# Nanobody replacements against region 4 of a bacterial sigma factor

Target, a bacterial RNA polymerase sigma factor 70 region 4 type 2 domain-containing protein: MSAVIASEAARARMMMEQLPEKQRLAIAFRIDEGMSFREVGEMIGSSESAARVNYFHGIRRLRDLME

Starting nanobody (VHH): QVQLQESGGGLVQAGGSLRLSCAASERIPPDYYVGWFRQAPGREREFLAQILWIGALTYYAESVKDRTTISRDNAKNTVYLEMNNLNADDTGIYFCAARDSALGDGLSGWDYWGQGTQVTVSS

Computed backbone of the complex, before any changes:
């Protein structure tokens, strides 16, 4: 399969599968659903601050994977 | 600090399309959103769409998502907004804005704003 077929967003979502679950979910709820960190926390069973930390670490790891 | 400048506004026929550009003065960090808003006279600024720089991951306001596309060109440090099937309700000043995606919640945390570009839809 050539890389020309996959969009940049599709690549990012494939790389997100390599993240720890709470980090992946925090990104997905924040980005795809437009949720506040309080709402993300409610969805993943964590506090607002823990959701923000998971998001922060998830985004940094995603950046590294996409390079 | 990032400076944003919109372009591409003007007079557009109803049923037509707009394509706006938002050029950033500096490289957009991977963890930033760039987004588009609009403001009709006498109304509050309305969120339209945003794009996370890393992965070009998008999110759209429900009211416009069926006819709107946000995209970006990393090499040009530029974000684009396309909106189709325009009508008079789409008239207003269109703004681009940027924020750290990890800071703030909802629409209120946008720290950097362009000056806006006028779009006027005529019948």
């Amino acid at each position: 399969m050539s890389a020309v077929i996959a969009s940049e967003a599709a690549r990012a979502r494939m790389m997100m599968e390599q993240l720890p679950e709470k980090q992946r979910l925090a990104i997905a709820f924040r980005i795809d659903e437009g949720m506040s960190f309080r709402e993300v926390g409610e969805m993943i069973g964590s506090s607002e601050s823990a959701a923000r930390v998971n998001y922060f670490h998830g985004i940094r790891r995603l950046r590294d994977l996409m390079e | 600090q990032v400076q944003l400048q919109e372009s591409g506004g003007g007079l557009v026929q109803a049923g037509g399309s707009l394509r706006l550009s938002c050029a950033a003065s500096e490289r957009i960090p991977p963890d930033y959103y760039v987004g588009w808003f609009r403001q009709a006279p006498g109304r509050e600024r309305e969120f339209l769409a945003q794009i996370l720089w890393i992965g070009a991951l998008t999110y759209y306001a429900e009211s416009v998502k069926d006819r709107t596309t946000i995209s970006r060109d990393n090499a040009k440090n530029t974000v684009y907004l396309e909106m189709n099937n325009l009508n008079a309700d789409d008239t207003g000043i269109y703004f681009c804005a940027a924020r750290d995606s990890a800071l703030g919640d909802g629409l209120s945390g946008w720290d950097y704003w362009g000056q806006g570009t006028q779009v006027t839809v005529s019948s």

The site is mostly helical. Nonpolar target residues, including I31, Y55, F56, I59 and L62, lie among the arginines R30, R52, R60 and R63. The nanobody's CDR1 and CDR2 loops reach target I31 and R63, while CDR3 meets target R30, R52 and Y55.

Numbering is sequential along each chain and follows no antibody scheme. All structures and binding effects described here are computed, not measured.

## Candidate 1: G55→D, A56→N, R99→K, G104→P

In CDR2, G55 forms a backbone hydrogen bond with target A9, and A56 grazes target E8 and A9. In CDR3, R99 sits near the like-charged target R30, to which the G104 backbone hydrogen-bonds.

Predicted affinity is far lower, and the starting design remains the current lead. No reliable pose emerges. Either glycine site may be short of room, and proline also restricts the backbone, but the effects cannot be separated.

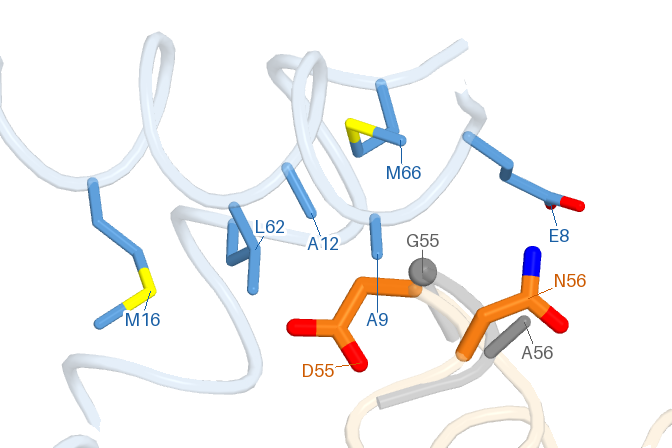
G55→D and A56→N laid onto the earlier pose, with old side chains gray, new ones orange, and target residues including E8, A9 and A12 blue. Dashes in these pictures mark polar contacts in a single prediction; only those that persist from model to model count as bonds in the text.

## Candidate 2: I54→L

I54 in CDR2 rests against target L62, R63 and M66. Leucine here is computed to be favorable, and this candidate becomes the current lead.

L54 has the same partners, so the contacts alone do not explain the gain. Moving the branch point away from the backbone may improve the fit against the helix.

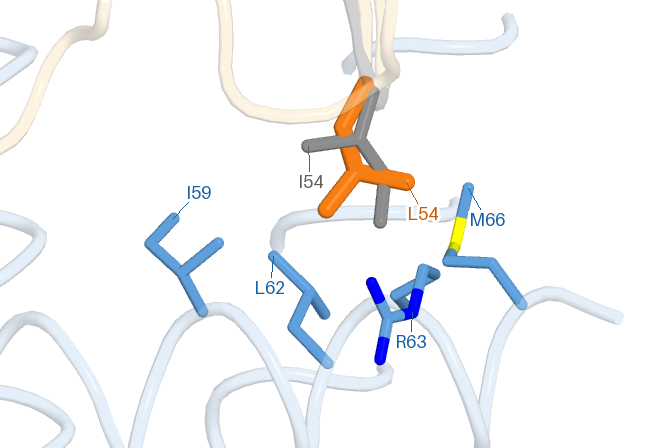
I54→L beside target I59, L62, R63 and M66.

## Candidate 3: L54→Y, L103→I

L54 lies against target L62, R63 and M66, and the backbone of L103 in CDR3 hydrogen-bonds to target R30.

The pair is computed to be strongly unfavorable and is dropped. The binding geometry is uncertain. Tyrosine may be too large for its patch, or a β-branched isoleucine may distort CDR3.

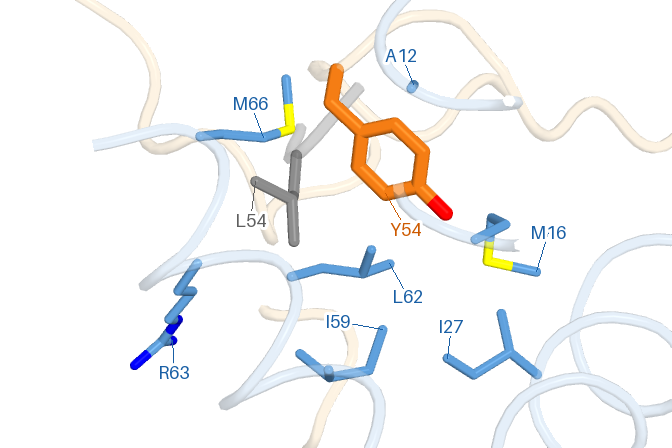
L54→Y among target residues including I59, L62, R63 and M66.

## Candidate 4: P30→Y, A102→V

P30 in CDR1 touches target R63. A102 in CDR3 leans on target Y55 and makes a backbone hydrogen bond to target R52.

Predicted affinity is higher, and both replacements enter the current lead. Y30 spreads across target I59, R60 and R63, hydrogen-bonding to the last. V102 keeps the backbone bond and contacts target R52, Y55 and F56. Either larger side chain could help by burying more surface.

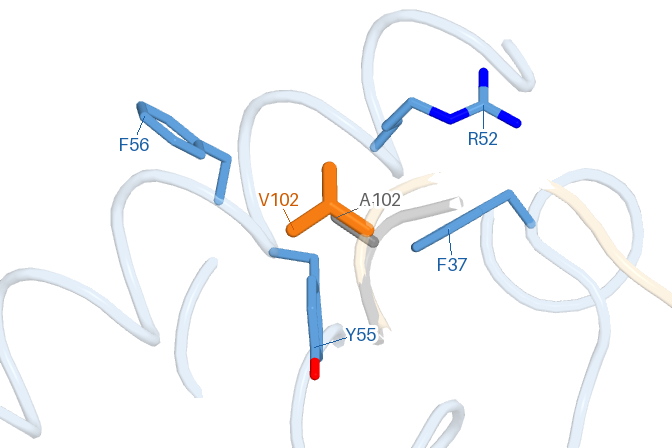
A102→V with target F37, R52, Y55 and F56.

## Candidate 5: Y30→S, L54→E

Y30 covers target I59, R60 and R63, while L54 now meets target I59, L62 and R63.

With serine and glutamate, predicted affinity is much lower, and neither is kept. The complex cannot be placed with confidence. Lost nonpolar packing probably outweighs any attraction between glutamate and the nearby arginines.

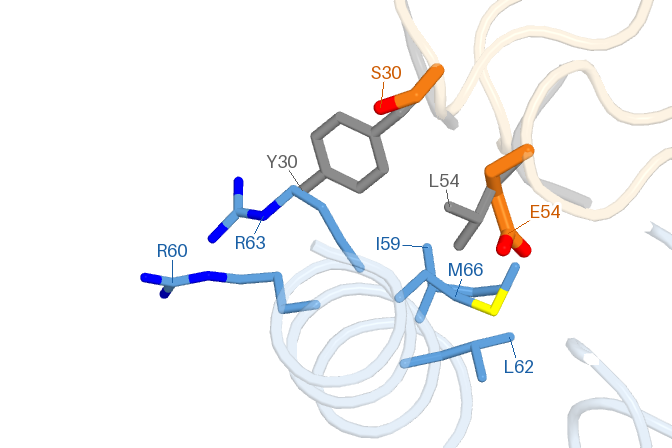
L54→E and Y30→S laid onto the earlier pose near target I59, R60, L62 and R63.

## Candidate 6: D31→G, G55→F, S101→F, D105→Q

D31 in CDR1 brushes target I59, and G55 lies lightly against target E8, A9, A12 and M66. In CDR3, S101 hydrogen-bonds to target R30 and Y55, and D105 forms a salt bridge with target R30.

This set is computed to be highly unfavorable and is discarded, with no dependable pose. Phenyl rings may crowd both small sites, and glutamine lacks the charge for a salt bridge.

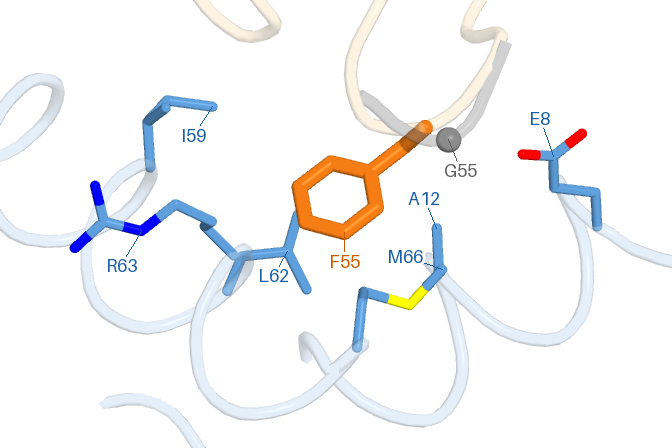
G55→F laid onto the earlier pose near target E8, A12, L62 and M66.

## Candidate 7: D111→A

D111 in CDR3 has no persistent contact with the target. Predicted affinity is about the same with alanine, and the current lead stands. A111 also finds no steady partner, suggesting that this charge contributes little to the interface.

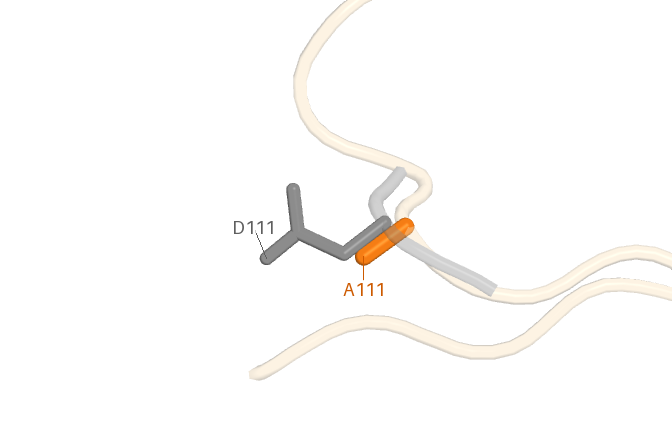
D111→A, with no target residue near enough to draw.

## Candidate 8: V102→I

V102 sits against target R52, Y55 and F56. Isoleucine is computed to be roughly neutral, so valine stays.

I102 retains those partners and the backbone hydrogen bond. The site appears to accommodate an extra carbon without benefiting from it.

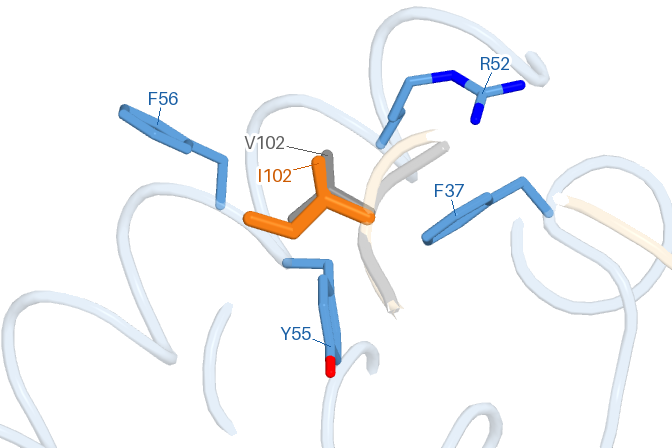
V102→I facing target F37, R52, Y55 and F56.

## Candidate 9: Y33→L, A56→G, T58→A, V102→A

Y33 in CDR1 rests on target I31, which T58 in CDR2 only skims. A56 grazes target E8 and A9, and V102 contacts target R52, Y55 and F56.

Predicted affinity hardly moves, and the set is not adopted. L33, G56 and A58 make only marginal contact, while A102 keeps its backbone bond and its packing on target Y55. The thinner contacts do not explain the even result, which hints that valine is not essential at binder position 102.

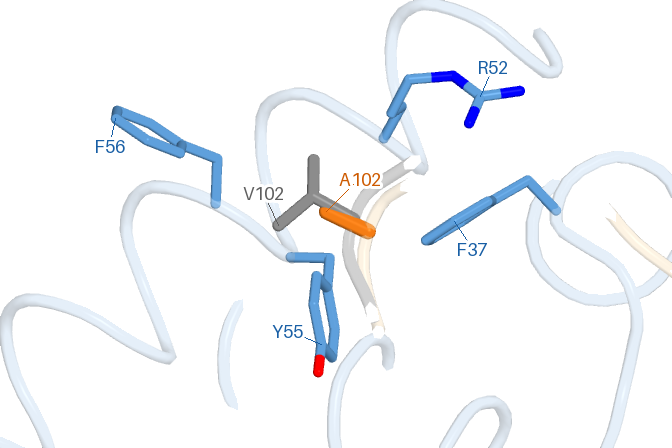
V102→A beside target F37, R52, Y55 and F56.

## Candidate 10: Y30→G, Y33→S, L57→I, V102→M

Y30 covers target I59, R60 and R63, and Y33 touches target I31. L57 in CDR2 meets target A9, R13 and I31, and V102 meets target R52, Y55 and F56.

Predicted affinity is far lower, leaving the current lead in place. G30 and S33 scarcely reach the target. I57 contacts target A12 and I31, and M102 loses packing on target R52, although binder L103 gains a backbone bond to target R30. Removing both CDR1 rings is a plausible cause.

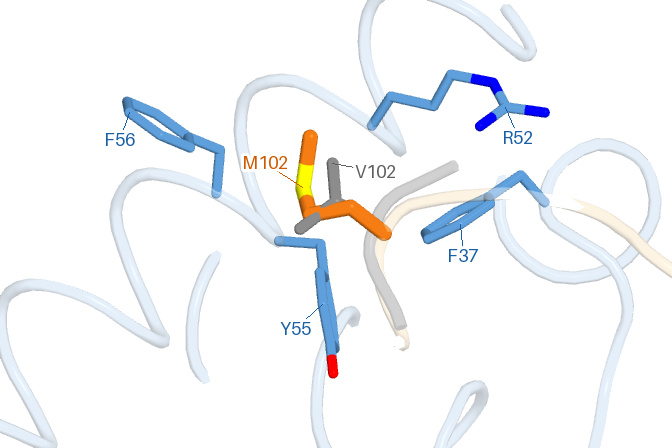
V102→M with target F37, R52, Y55 and F56.

## Candidate 11: D31→N, L54→Y, L57→V, R99→S

D31 brushes target I59, and R99 lies near target R30. L54 contacts target I59, L62 and R63, and L57 contacts target A9, R13 and I31.

The combination is computed to be very unfavorable and is set aside. No trustworthy pose results. Tyrosine at binder position 54 is a suspect shared with candidate 3, though neither candidate isolates it.

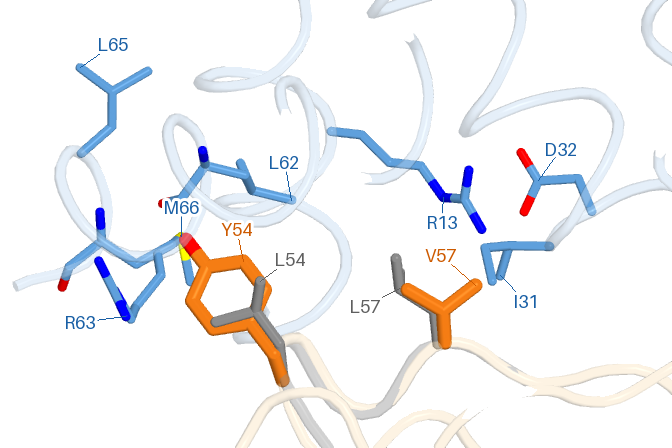
L54→Y and L57→V laid onto the earlier pose near target R13, I31, L62 and R63.

## Candidate 12: Y33→F, G55→A, A56→G, R99→K

Y33 rests on target I31, G55 and A56 lightly touch the target helix around E8 and A9, and R99 neighbors target R30.

Together these are computed to be favorable, and all pass into the current lead. F33 contacts target R30 as well as I31. A55 presses on target E8 and forms a backbone bond with target A9, while G56 stays peripheral and K99 still faces a like charge. Elsewhere, D105 gains a salt bridge to target R52 and a hydrogen bond to the target F37 backbone, and L57 loses target R13. The loops may seat better, but no single replacement can take the credit.

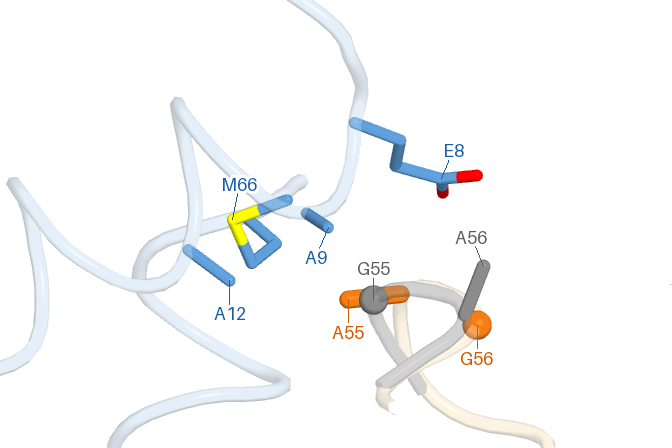
G55→A and A56→G beside target E8, A9, A12 and M66.

## Candidate 13: Y30→W, S101→N

Y30 now lies on target I59 and R63, and S101 hydrogen-bonds to target R30 and Y55.

The candidate has much lower predicted affinity and is dropped. W30 adds target R60, and N101 preserves serine's bonds. However, F33 loses target R30, and V102 loses packing on target R52 and Y55. The added bulk may displace neighboring residues.

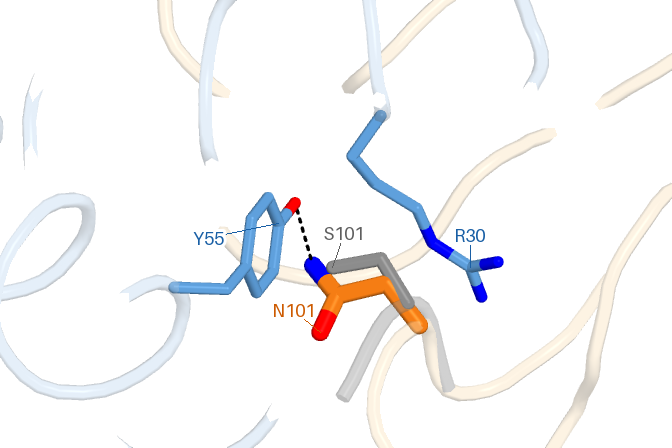
S101→N with target R30 and Y55.

## Candidate 14: Y30→P, L54→I

These replacements restore the starting residues. Y30 and L54 both contact target I59 and R63, and L54 also reaches target L62.

The reversal is computed to be strongly unfavorable and is not kept. P30 and I54 pack only against target R63, and A55 loses its packing on target E8. Covering the nonpolar surface at target I59 and L62 therefore seems important.

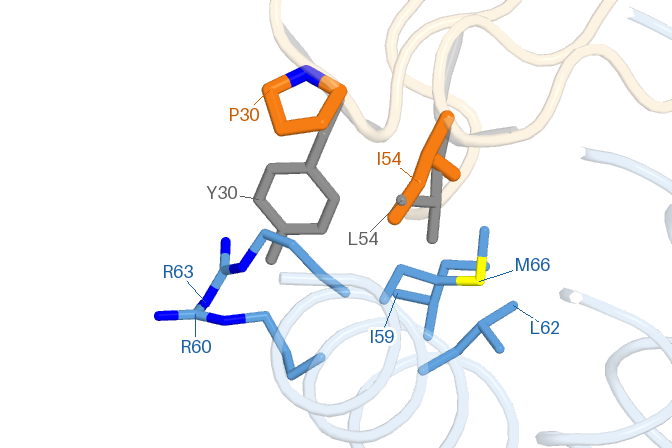
L54→I and Y30→P along target I59, R60, L62, R63 and M66.

## Candidate 15: L54→Q, Y59→T

L54 occupies the patch at target I59, L62 and R63. Y59 in CDR2 lies over target D32, E33 and G34.

Predicted affinity is far lower, so the current lead holds. Q54 makes only glancing contact, and T59 touches target I31 and hydrogen-bonds to its backbone. A55 loses its hold on target E8 and A9, while binder L57 and S71 gain contacts. CDR2 may shift once polar glutamine replaces the leucine.

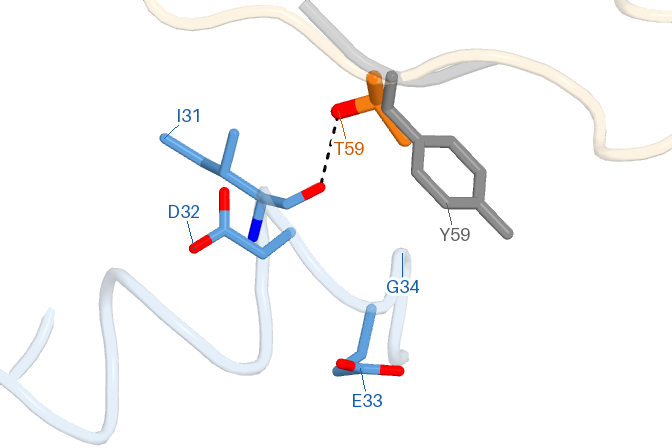
Y59→T near target I31, D32, E33 and G34.

## Candidate 16: S101→N, G104→V

S101 and G104 both make backbone hydrogen bonds to target R30, and S101 also engages target Y55.

This pair is computed to be highly unfavorable and is discarded. The bonds survive, and N101 adds another to target R30, but packing is lost between F33 and target R30 and between V102 and target R52. As in candidate 13, larger residues may disturb the surrounding fit.

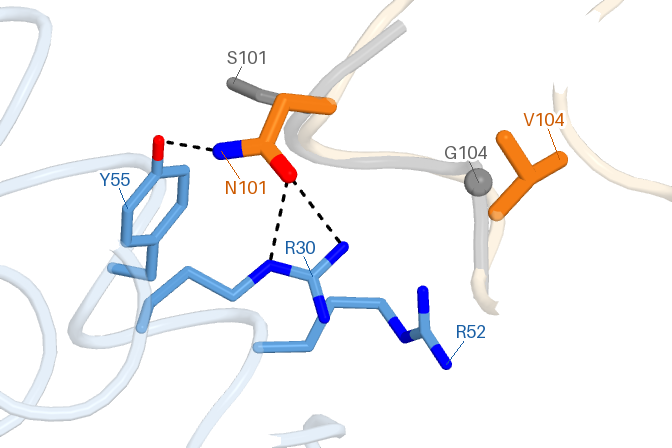
S101→N and G104→V with target R30, R52 and Y55.

## Candidate 17: A55→E, S101→L, V102→L, G104→W

A55 sits against target E8 and A9. S101, V102 and G104 together engage target R30, R52, Y55 and F56.

Enlarging all of them gives much lower predicted affinity, and none is retained. The pose is unresolved. Glutamate may be repelled by target E8, and the CDR3 side chains probably exceed the available space.

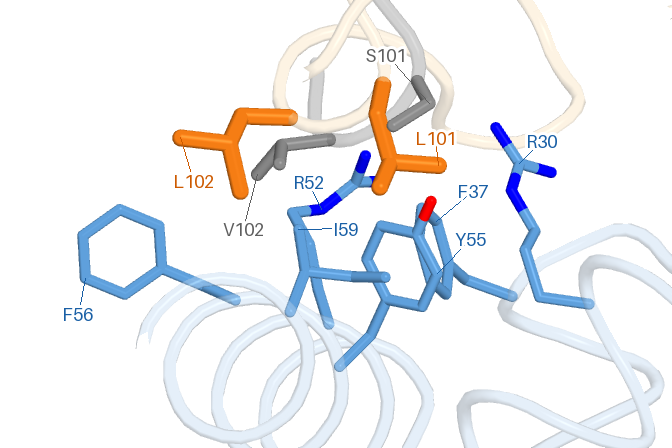
V102→L and S101→L laid onto the earlier pose near target R30, R52, Y55 and F56.

## Candidate 18: Y59→L

Y59 covers target D32, E33 and G34. Leucine leaves predicted affinity essentially unchanged, and tyrosine stays.

L59 only skims the target, F33 loses target R30, and A55 loses its backbone bond to target A9. These losses have no evident cost, so the ring appears dispensable. That points toward L54→Q in candidate 15, although threonine is not tested alone.

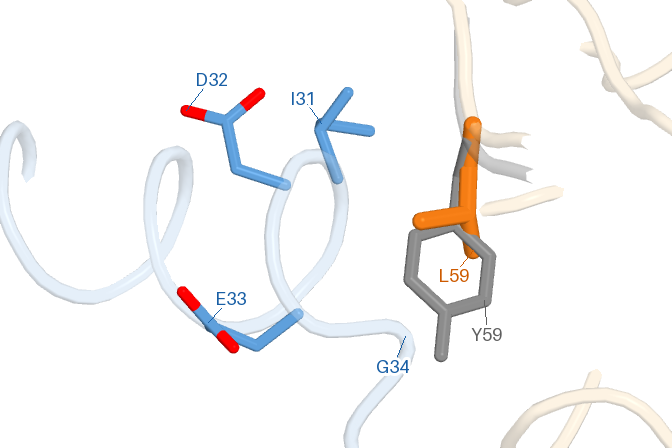
Y59→L near target I31, D32, E33 and G34.

## Candidate 19: L57→D, D105→M

L57 contacts target A9 and I31. D105, though close to target E48, forms salt bridges with target R30 and R52 and hydrogen-bonds to the target F37 backbone.

The replacements are computed to be very unfavorable and are dropped. No convincing pose is found. Likely causes are the loss of the salt bridges and the arrival of a charge beside nonpolar residues.

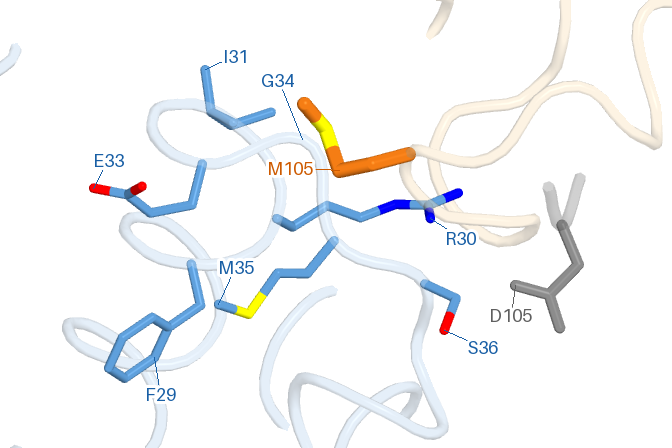
D105→M laid onto the earlier pose near target R30, G34, M35 and S36.

## The final design and what the target favors

Candidate 12 is the best design, with far higher predicted affinity than the start and a confidently modelled interface. It carries P30→Y, Y33→F, I54→L, G55→A, A56→G, R99→K and A102→V.

Final sequence: QVQLQESGGGLVQAGGSLRLSCAASERIPYDYFVGWFRQAPGREREFLAQILWLAGLTYYAESVKDRTTISRDNAKNTVYLEMNNLNADDTGIYFCAAKDSVLGDGLSGWDYWGQGTQVTVSS

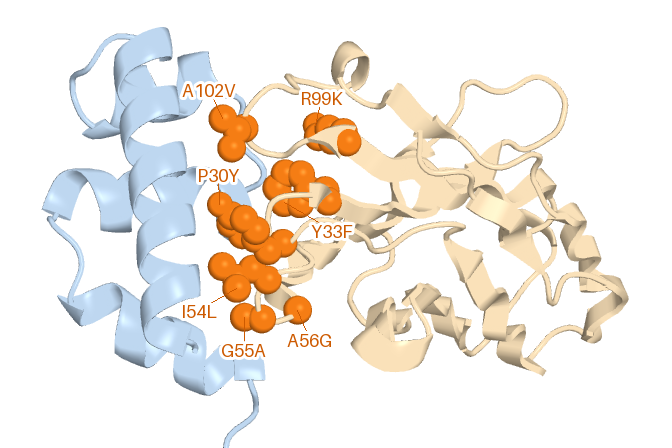
The final complex, with the target pale blue, the binder pale orange and side chains that differ from the start as orange spheres.

The predictions favor covering target I59, L62 and R63 with tyrosine at binder position 30 and leucine at 54. Binder F33, L52 and L57 provide nonpolar packing around target I31. A small residue at binder position 55 fits against target E8 and A9, and framework R72 forms a salt bridge with that glutamate.

In CDR3, they favor compact S101 and G104, whose backbones bond to target R30, valine or isoleucine at 102 against target Y55 and F56, and acidic D105 pairing with target R30 and R52. Binder positions 59 and 111 tolerate leucine and alanine, respectively.

They disfavor candidates with small residues at binder position 30, polar or aromatic ones at 54, bulk or negative charge at 55, larger side chains at 101 or 104, or no charge at 105. These cautions come from combined replacements, so each is an inference.